A patch of protein surface that mixes oily and charged side chains poses a double problem: a binder has to shield the oily ones from water without stranding the charged ones. The target here, the twitching motility protein PilT from Skermanella stibiiresistens, offers such a patch, mostly on helices.

Target sequence: MLLDTHVLVWLFEGLSRLGDQARQMTANHFSANRVMVSAISFWEIAMLAQRGKILDRVDTAAWRETVLSIGLVEIPMTGRIGVAAAHLFDFHPDPADRIIVATALSENAPLLTADRKILAWSGHLATFDATT

Starting binder, an 82-residue miniprotein: DPVSPEREAIIEELVEDYDFDDQAAFFRRIRAQGFTGAELVRLMELVKEEKGSPAAADVVRLMLPFYPKDSPVYKRLKEIGQ

Predicted starting complex, target first:
């Protein structure tokens, strides 16, 4: 299961926005070493932290190392994923969302997200609403 | 469910080596040990005793999302981290 950037933040910030079903799915996939995150999510988190939006006064490089050492699997942004992200049919233009969706498709993994545009997308991706 | 003396000694060493500025090393060692729920609870109790309540709260906060909310481990870890 691949986590959207906001879901990753919610898990480690202790926010209750993560629904009970989504939390159970995360715990189940974690026990199987199947909780994944795109490398682009750490770029998004670092940018938000620089702007003071999240992770108040936290070294985001050290935070990433901690997150991964707990047992999450980071999926690198390859050129293959970049091309696949560009080729997504009828998808909105946000580059990070395209990379995340293409990563989930490449891994044949469901995406856990609260993004309504991603949840409503007609593509062949299994998605789960993180708020349920 | 009891923590063996051998596992207790490993837990004590891990807590002694805990460094807030290198939490990744701590979590890597935890993961390598394959601790049971009882062993994790004992580990976090000792973090609180030896490194203080703020250290325990921080470590517990990072681990809690990966345990079912209705599990005994979750409930016990949450109490320790308060």
């Amino acid at each position: 299961m691949l986590l959207d950037t906001h879901v990753l933040v919610w898990l480690f910030e202790g926010l209750s926005r993560l629904g009970d079903q989504a939390r159970q799915m995360t715990a189940n996939h974690f026990s199987a070493n199947r909780v994944m995150v795109s490398a682009i999510s750490f770029w998004e988190i670092a940018m938000l932290a620089q702007r003071g939006k999240i992770l108040d006064r936290v070294d985001t490089a050290a935070w990433r190392e901690t997150v991964l050492s707990i047992g999450l699997v980071e999926i690198p942004m390859t050129g293959r994923i970049g091309v696949a992200a560009a080729h997504l049919f009828d998808f909105h233009p946000d580059p990070a969302d395209r990379i995340i969706v293409a990563t989930a498709l490449s891994e044949n993994a469901p995406l856990l997200t609260a993004d309504r545009k991603i949840l409503a997308w007609s593509g062949h991706l299994a998605t789960f609403d993180a708020t349920t | 469910d009891p923590v063996s003396p051998e596992r207790e000694a490993i837990i004590e060493e891990l807590v002694e080596d805990y460094d807030f500025d290198d939490q990744a090393a701590f979590f890597r060692r935890i993961r390598a040990q394959g601790f049971t729920g009882a062993e994790l609870v004992r580990l976090m109790e000792l973090v609180k005793e030896e490194k203080g309540s703020p250290a325990a709260a921080d470590v517990v906060r990072l681990m809690l999302p990966f345990y079912p909310k209705d599990s005994p481990v979750y409930k016990r870890l949450k109490e320790i981290g308060q």

Every structure and binding outcome here is a computer prediction, and none has been measured in the lab.

At the start, the binder meets the target with helix 2 (Ala24, Phe27, Arg28, Arg31), helix 4 (Arg61, Leu62) and the loop that follows (Pro65, Phe66, Pro68, Lys69). Each round makes substitutions in the best design so far.

Following L64F+F66L in round 1, the target is predicted to be bound worse than by the starting design. The binder's Phe66 lies against the target's Phe12, Thr26, Phe30, Ile70 and Leu72, whereas leucine reaches only Phe30 and Ile70. The new Phe64 merely grazes the target's Arg23. A smaller side chain probably underfills this oily patch, though the two substitutions are not tested apart.

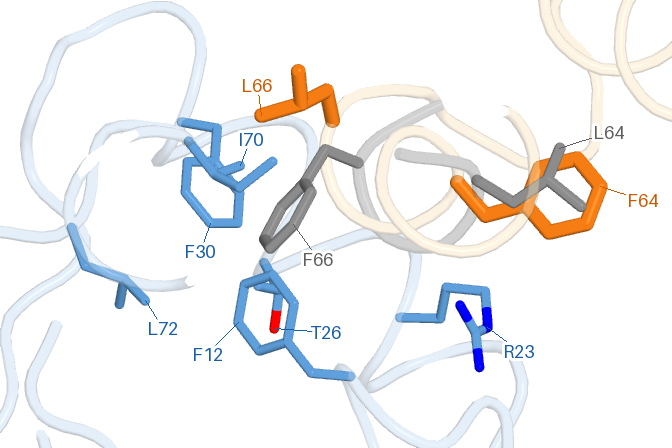
F66L and L64F near the target's Phe12, Arg23, Phe30 and Ile70, with old side chains gray, new ones orange and target residues blue. In every panel, a dashed line is a polar contact in that particular model; only those that persist from model to model count as bonds in the text.

Versus the starting design, round 2's R31A+L62E binds far worse in the prediction. The variant cannot be placed reliably, so only the old contacts offer clues. Alanine cannot make the binder's Arg31 hydrogen bonds to the target's Asn33 and Ile70 backbone, and glutamate puts a charge where Leu62 touched the target's Phe12. Either could be costly.

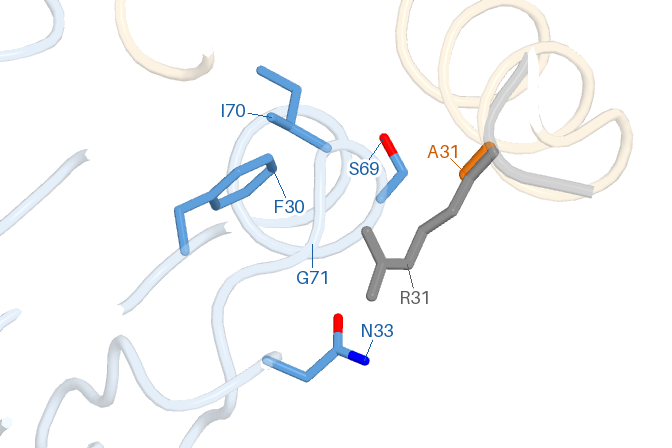
R31A, laid onto the earlier design's pose, near the target's Asn33, Ile70 and Gly71.

Round 3 puts F27L in the binder: likely a far poorer binder than the starting design. Phe27 rests on the target's Thr66, Ser69 and Ile70, and with leucine the docking becomes uncertain. Both side chains are hydrophobic, which suggests that the ring's size and flat face matter.

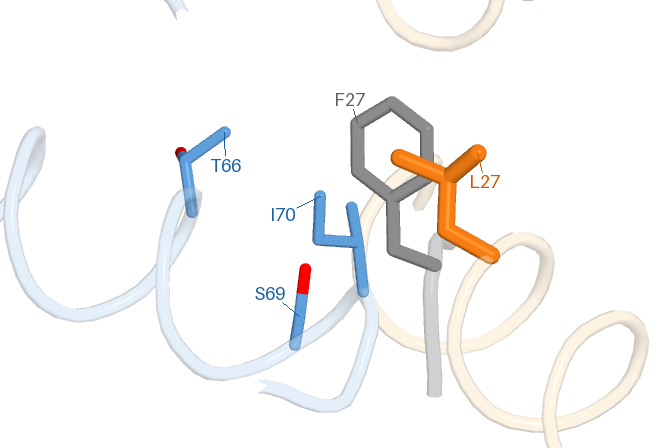
F27L beside the target's Thr66, Ser69 and Ile70.

Predicted affinity after F27L+P68V, in round 4, stands below that of the starting design. The binder again gives up the Phe27 ring, along with the proline that touches the target's Ala27. The drop is milder than with F27L alone, but there is no dependable model of the complex to show why.

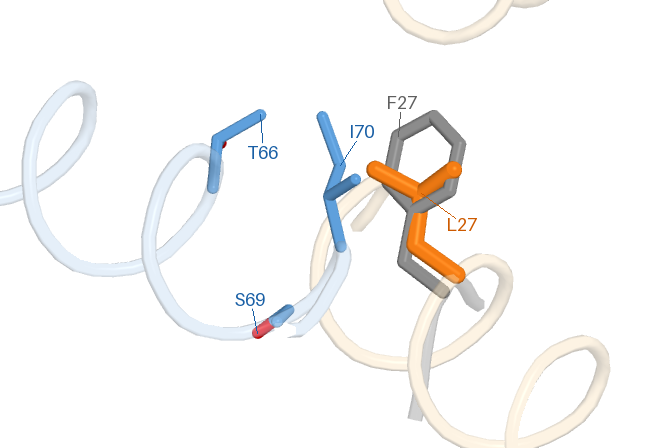
The F27L substitution of round 4, with the target's Thr66, Ser69 and Ile70.

Following A24V in round 5, the target is expected to be bound far worse than by the starting design. The binder's Ala24 tucks against the target's Glu65, and the valine variant finds no convincing placement. Valine branches right next to the backbone, so it may crowd this spot, and it also suits a helix less well than alanine.

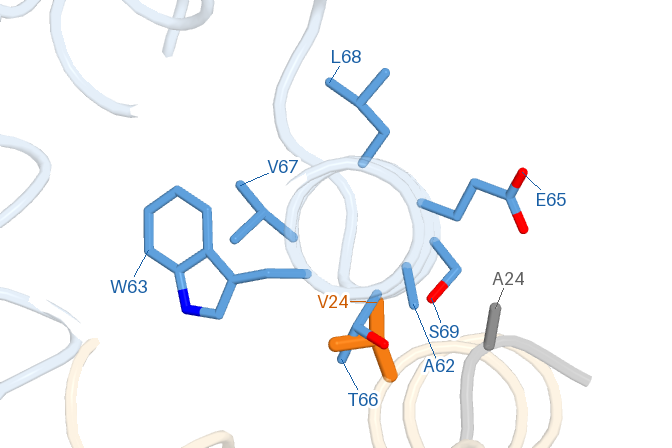
A24V, laid onto the earlier design's pose, near the target's Glu65, Thr66 and Ser69.

Versus the starting design, round 6's F27N is modelled to bind far worse. A small polar amide replaces the binder's ring over the target's Thr66, Ser69 and Ile70, and the binding geometry is left unresolved. Asparagine presumably offers too little nonpolar surface to cover Ile70.

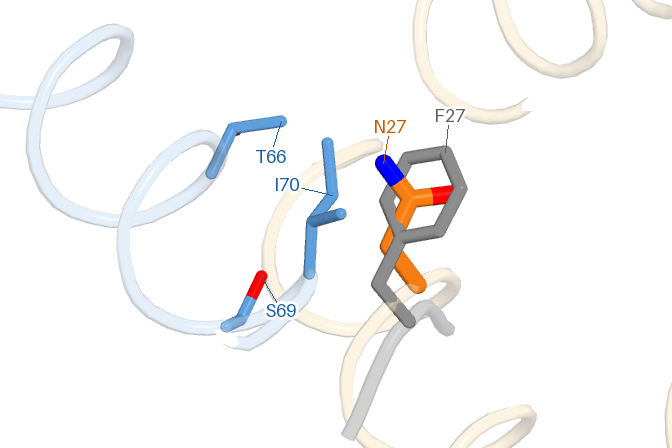
F27N, laid onto the earlier design's pose, with the target's Thr66, Ser69 and Ile70.

Round 7 puts A24N in the binder: likely a poorer binder than the starting design. Asparagine leaves the target's Glu65, hydrogen-bonds to its Thr66 and touches its Ser69. Meanwhile the binder's Phe27 loses touch with that threonine, and its Arg61 loses a hydrogen bond to the backbone of the target's Phe12. A new hydrogen bond can apparently cost more than it earns when it unsettles the rest of the fit.

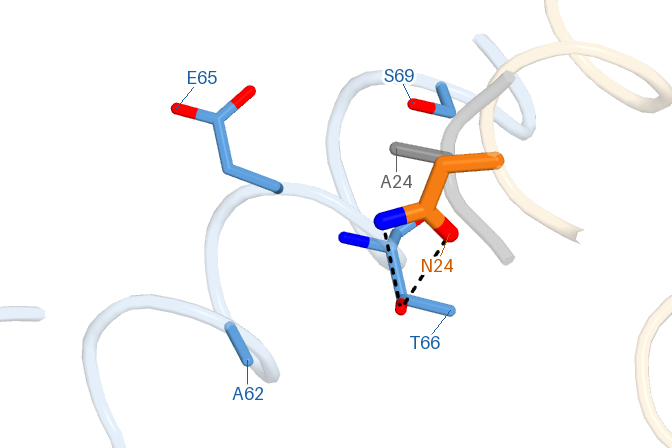
A24N among the target's Glu65, Thr66 and Ser69.

Computed affinity after R28I+F66I, in round 8, stands far below that of the starting design. The binder loses both Arg28, which leans on the target's Ser69, and the Phe66 ring, and no trustworthy arrangement emerges. As in round 1, an aliphatic residue may be a poor stand-in for that ring, but the arginine's loss could contribute too.

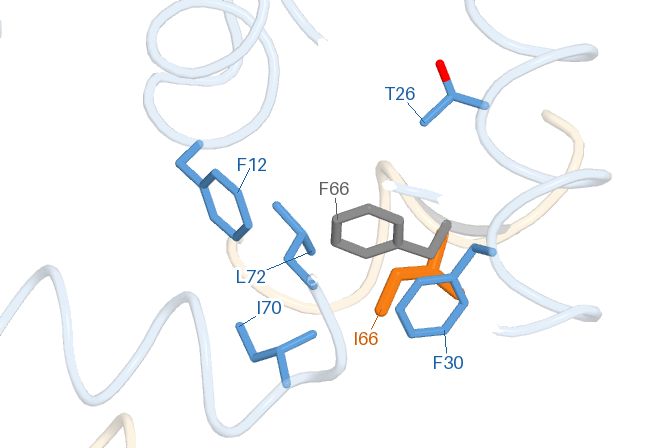
F66I, laid onto the earlier design's pose, by the target's Phe12, Thr26, Phe30, Ile70 and Leu72.

Following A24F in round 9, the target is predicted to be bound far worse than by the starting design. A bulky ring replaces the binder's methyl group beside the target's Glu65, and the complex cannot be modelled with confidence. Taken with valine and asparagine, this suggests there is little spare room here.

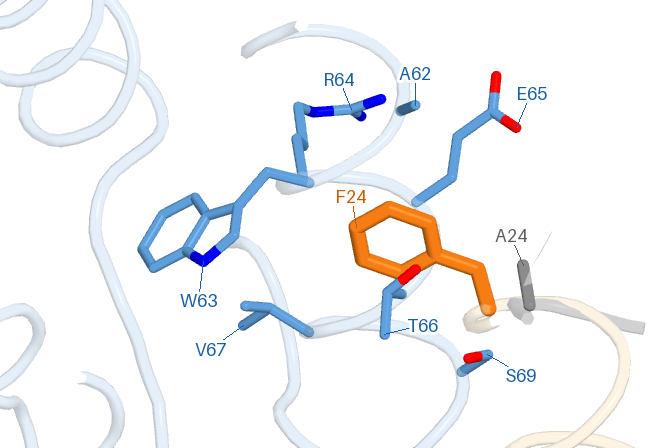
A24F, laid onto the earlier design's pose, near the target's Glu65, Thr66 and Ser69.

Versus the starting design, round 10's K69R binds better in the prediction, and it becomes the best design so far. Like lysine, the binder's new arginine forms a salt bridge with the target's Asp20 and lies along its Arg23, though it now brings like charges close together. The contacts alone don't explain the gain. Arginine's flat guanidinium group can pair well with a carboxylate and stack against another arginine, which may help.

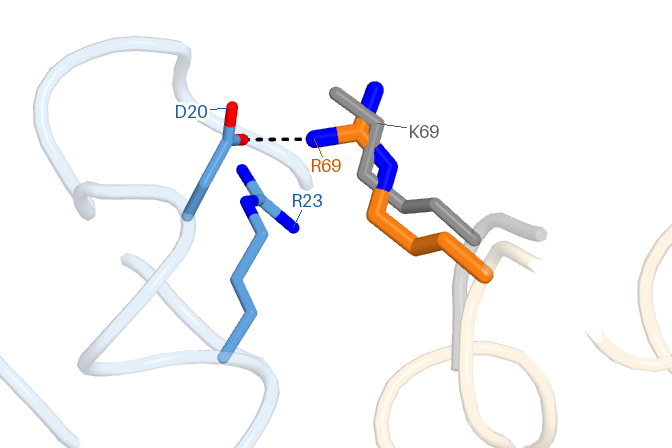
K69R with the target's Asp20 and Arg23.

Round 11 puts A24P+Y67F in the binder: likely a poorer binder than the best design so far. In that design, the backbone of the binder's Ala24 hydrogen-bonds to the target's Ser69. Proline, which has no backbone NH, keeps the contact with the target's Glu65 but loses this bond. Binder position 67 only brushes the target's Ala27 with either ring. The lost bond is a possible cause, but the tyrosine's missing hydroxyl cannot be ruled out.

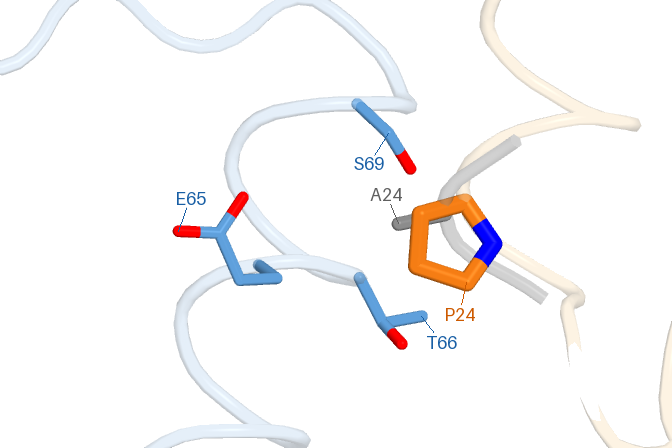
A24P near the target's Glu65, Thr66 and Ser69.

Predicted affinity after A24P+F27L, in round 12, stands below that of the best design so far. Proline again drops the backbone bond, and leucine touches the target's Ser69 and Ile70 but not its Thr66. New contacts elsewhere, including a hydrogen bond from the binder's Arg28 to the target's Ser69, do not appear to compensate.

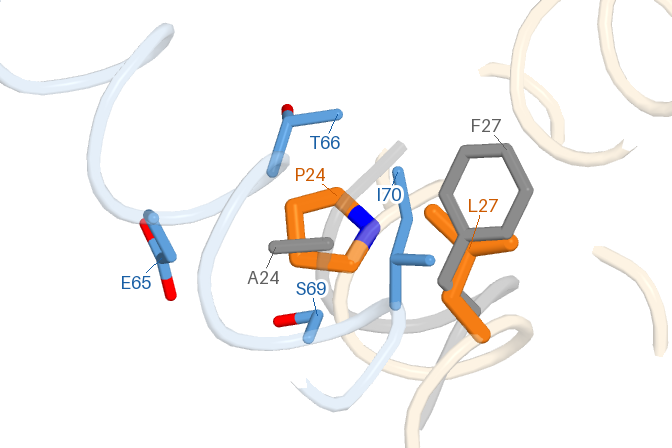
F27L and A24P facing the target's Glu65, Thr66, Ser69 and Ile70.

Following F27L+L62G in round 13, the target is expected to be bound far worse than by the best design so far. In that design, the binder's Leu62 only skims the target's Phe12, Thr66 and Ile70. Glycine removes even this cover and tends to loosen a helix, and the variant has no well-defined placement. Since F27L alone was already very damaging, glycine's share is unclear.

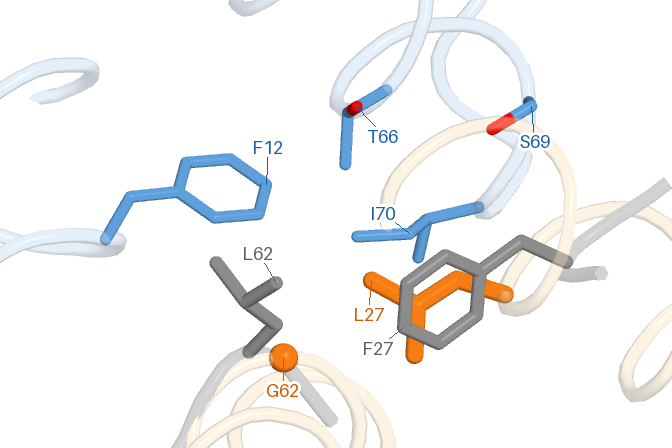
F27L and L62G, laid onto the earlier design's pose, near the target's Phe12, Thr66, Ser69 and Ile70.

Versus the best design so far, round 14's L62W+M63Y is modelled to bind far better, and both substitutions are carried forward. Where leucine made glancing contact, the binder's Trp62 settles against the target's Phe12, Trp63, Thr66 and Ile70. The binder's Tyr63 lightly touches that isoleucine, whereas methionine had no steady partner. The binder's Phe66 lets go of the target's Ile70, and its Pro68 of the target's Ala27. The broad indole plausibly fills space that leucine left open, though the gain belongs to the pair.

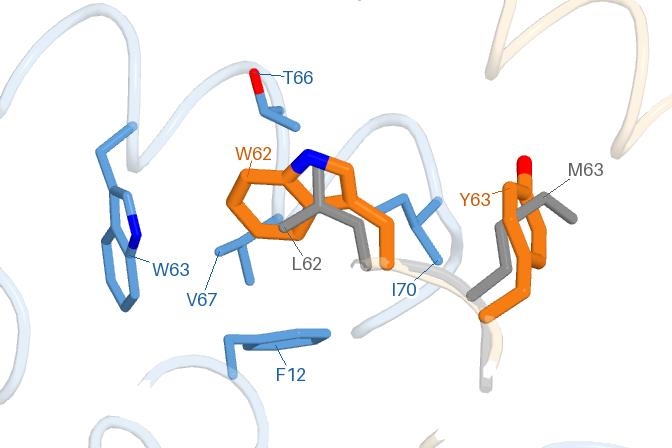
L62W and M63Y by the target's Phe12, Trp63, Thr66 and Ile70.

Round 15 puts A24W+F27L in the binder: likely a far poorer binder than the best design so far. Tryptophan does find a place, against the target's Ala62, Glu65 and Thr66, and hydrogen-bonds to the threonine. Leucine again falls short of that same threonine. Despite further contacts gained elsewhere, extra bulk at binder position 24 does not seem to make up for losing the Phe27 ring.

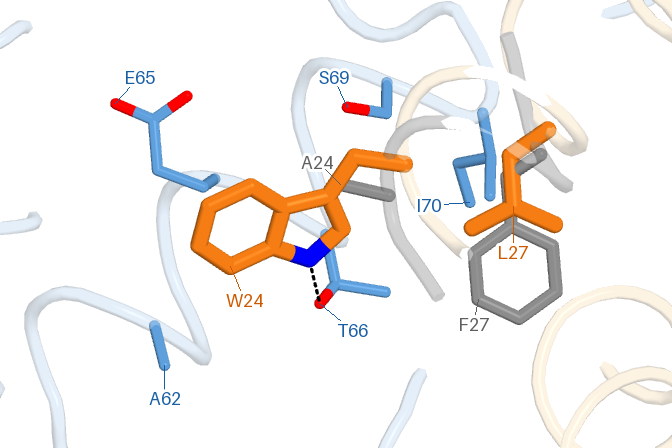
F27L and A24W along the target's Ala62, Glu65, Thr66, Ser69 and Ile70.

Computed affinity after A24P+R31K, in round 16, stands above that of the best design so far, and both are kept. The binder's Pro24 touches the target's Glu65 just as alanine does, and this time there is no backbone bond to Ser69 to lose. Lys31 keeps arginine's contact with the target's Gly71 but gives up its hold on Phe30 and Asn33, hydrogen bonds included. These contacts don't account for the improvement, and neither substitution is tested alone.

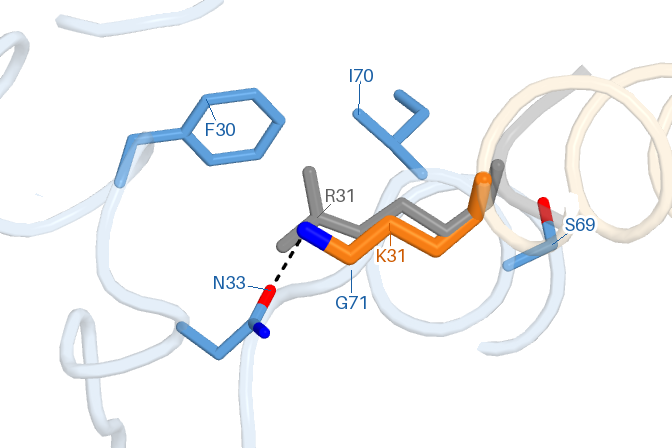
R31K near the target's Phe30, Asn33 and Gly71.

That makes the round 16 design the best overall. It carries A24P+R31K+L62W+M63Y+K69R and is predicted to bind far better than the start, with a confidently modelled interface.

Final binder: DPVSPEREAIIEELVEDYDFDDQPAFFRRIKAQGFTGAELVRLMELVKEEKGSPAAADVVRWYLPFYPRDSPVYKRLKEIGQ

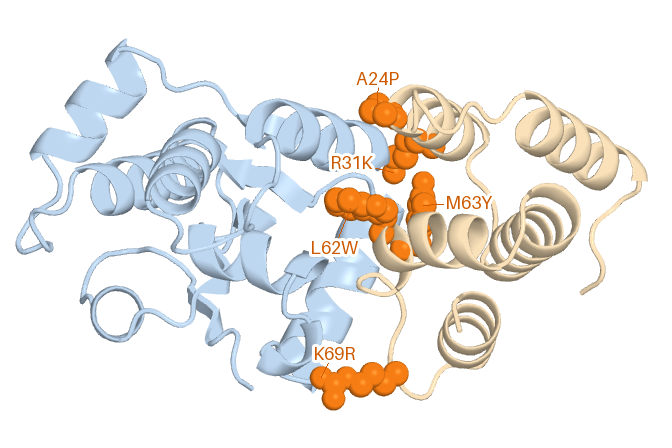
The final complex, with the target pale blue, the binder pale orange and side chains that differ from the start as orange spheres.

For this target, the predictions favor an aromatic center. In the binder, that means Phe27 over the target's Thr66, Ser69 and Ile70; Trp62 with Tyr63, covering the target's Phe12, Thr66 and Ile70; and Phe66 against the target's Leu11, Phe12, Thr26, Phe30 and Leu72, with the binder's Pro65 alongside.

Around that center, they favor positive side chains. The binder's Arg69 pairs with the target's Asp20, and in the final model Arg28 and Arg61 pair with the target's Glu65 and Glu13. Binder position 24 does best with something compact, either alanine or, together with Lys31, proline.

The predictions argue against shrinking the binder's rings at 27 and 66, and against valine, asparagine or aromatics at 24. Glutamate or glycine at 62 also looks unpromising, although each appears only alongside another substitution.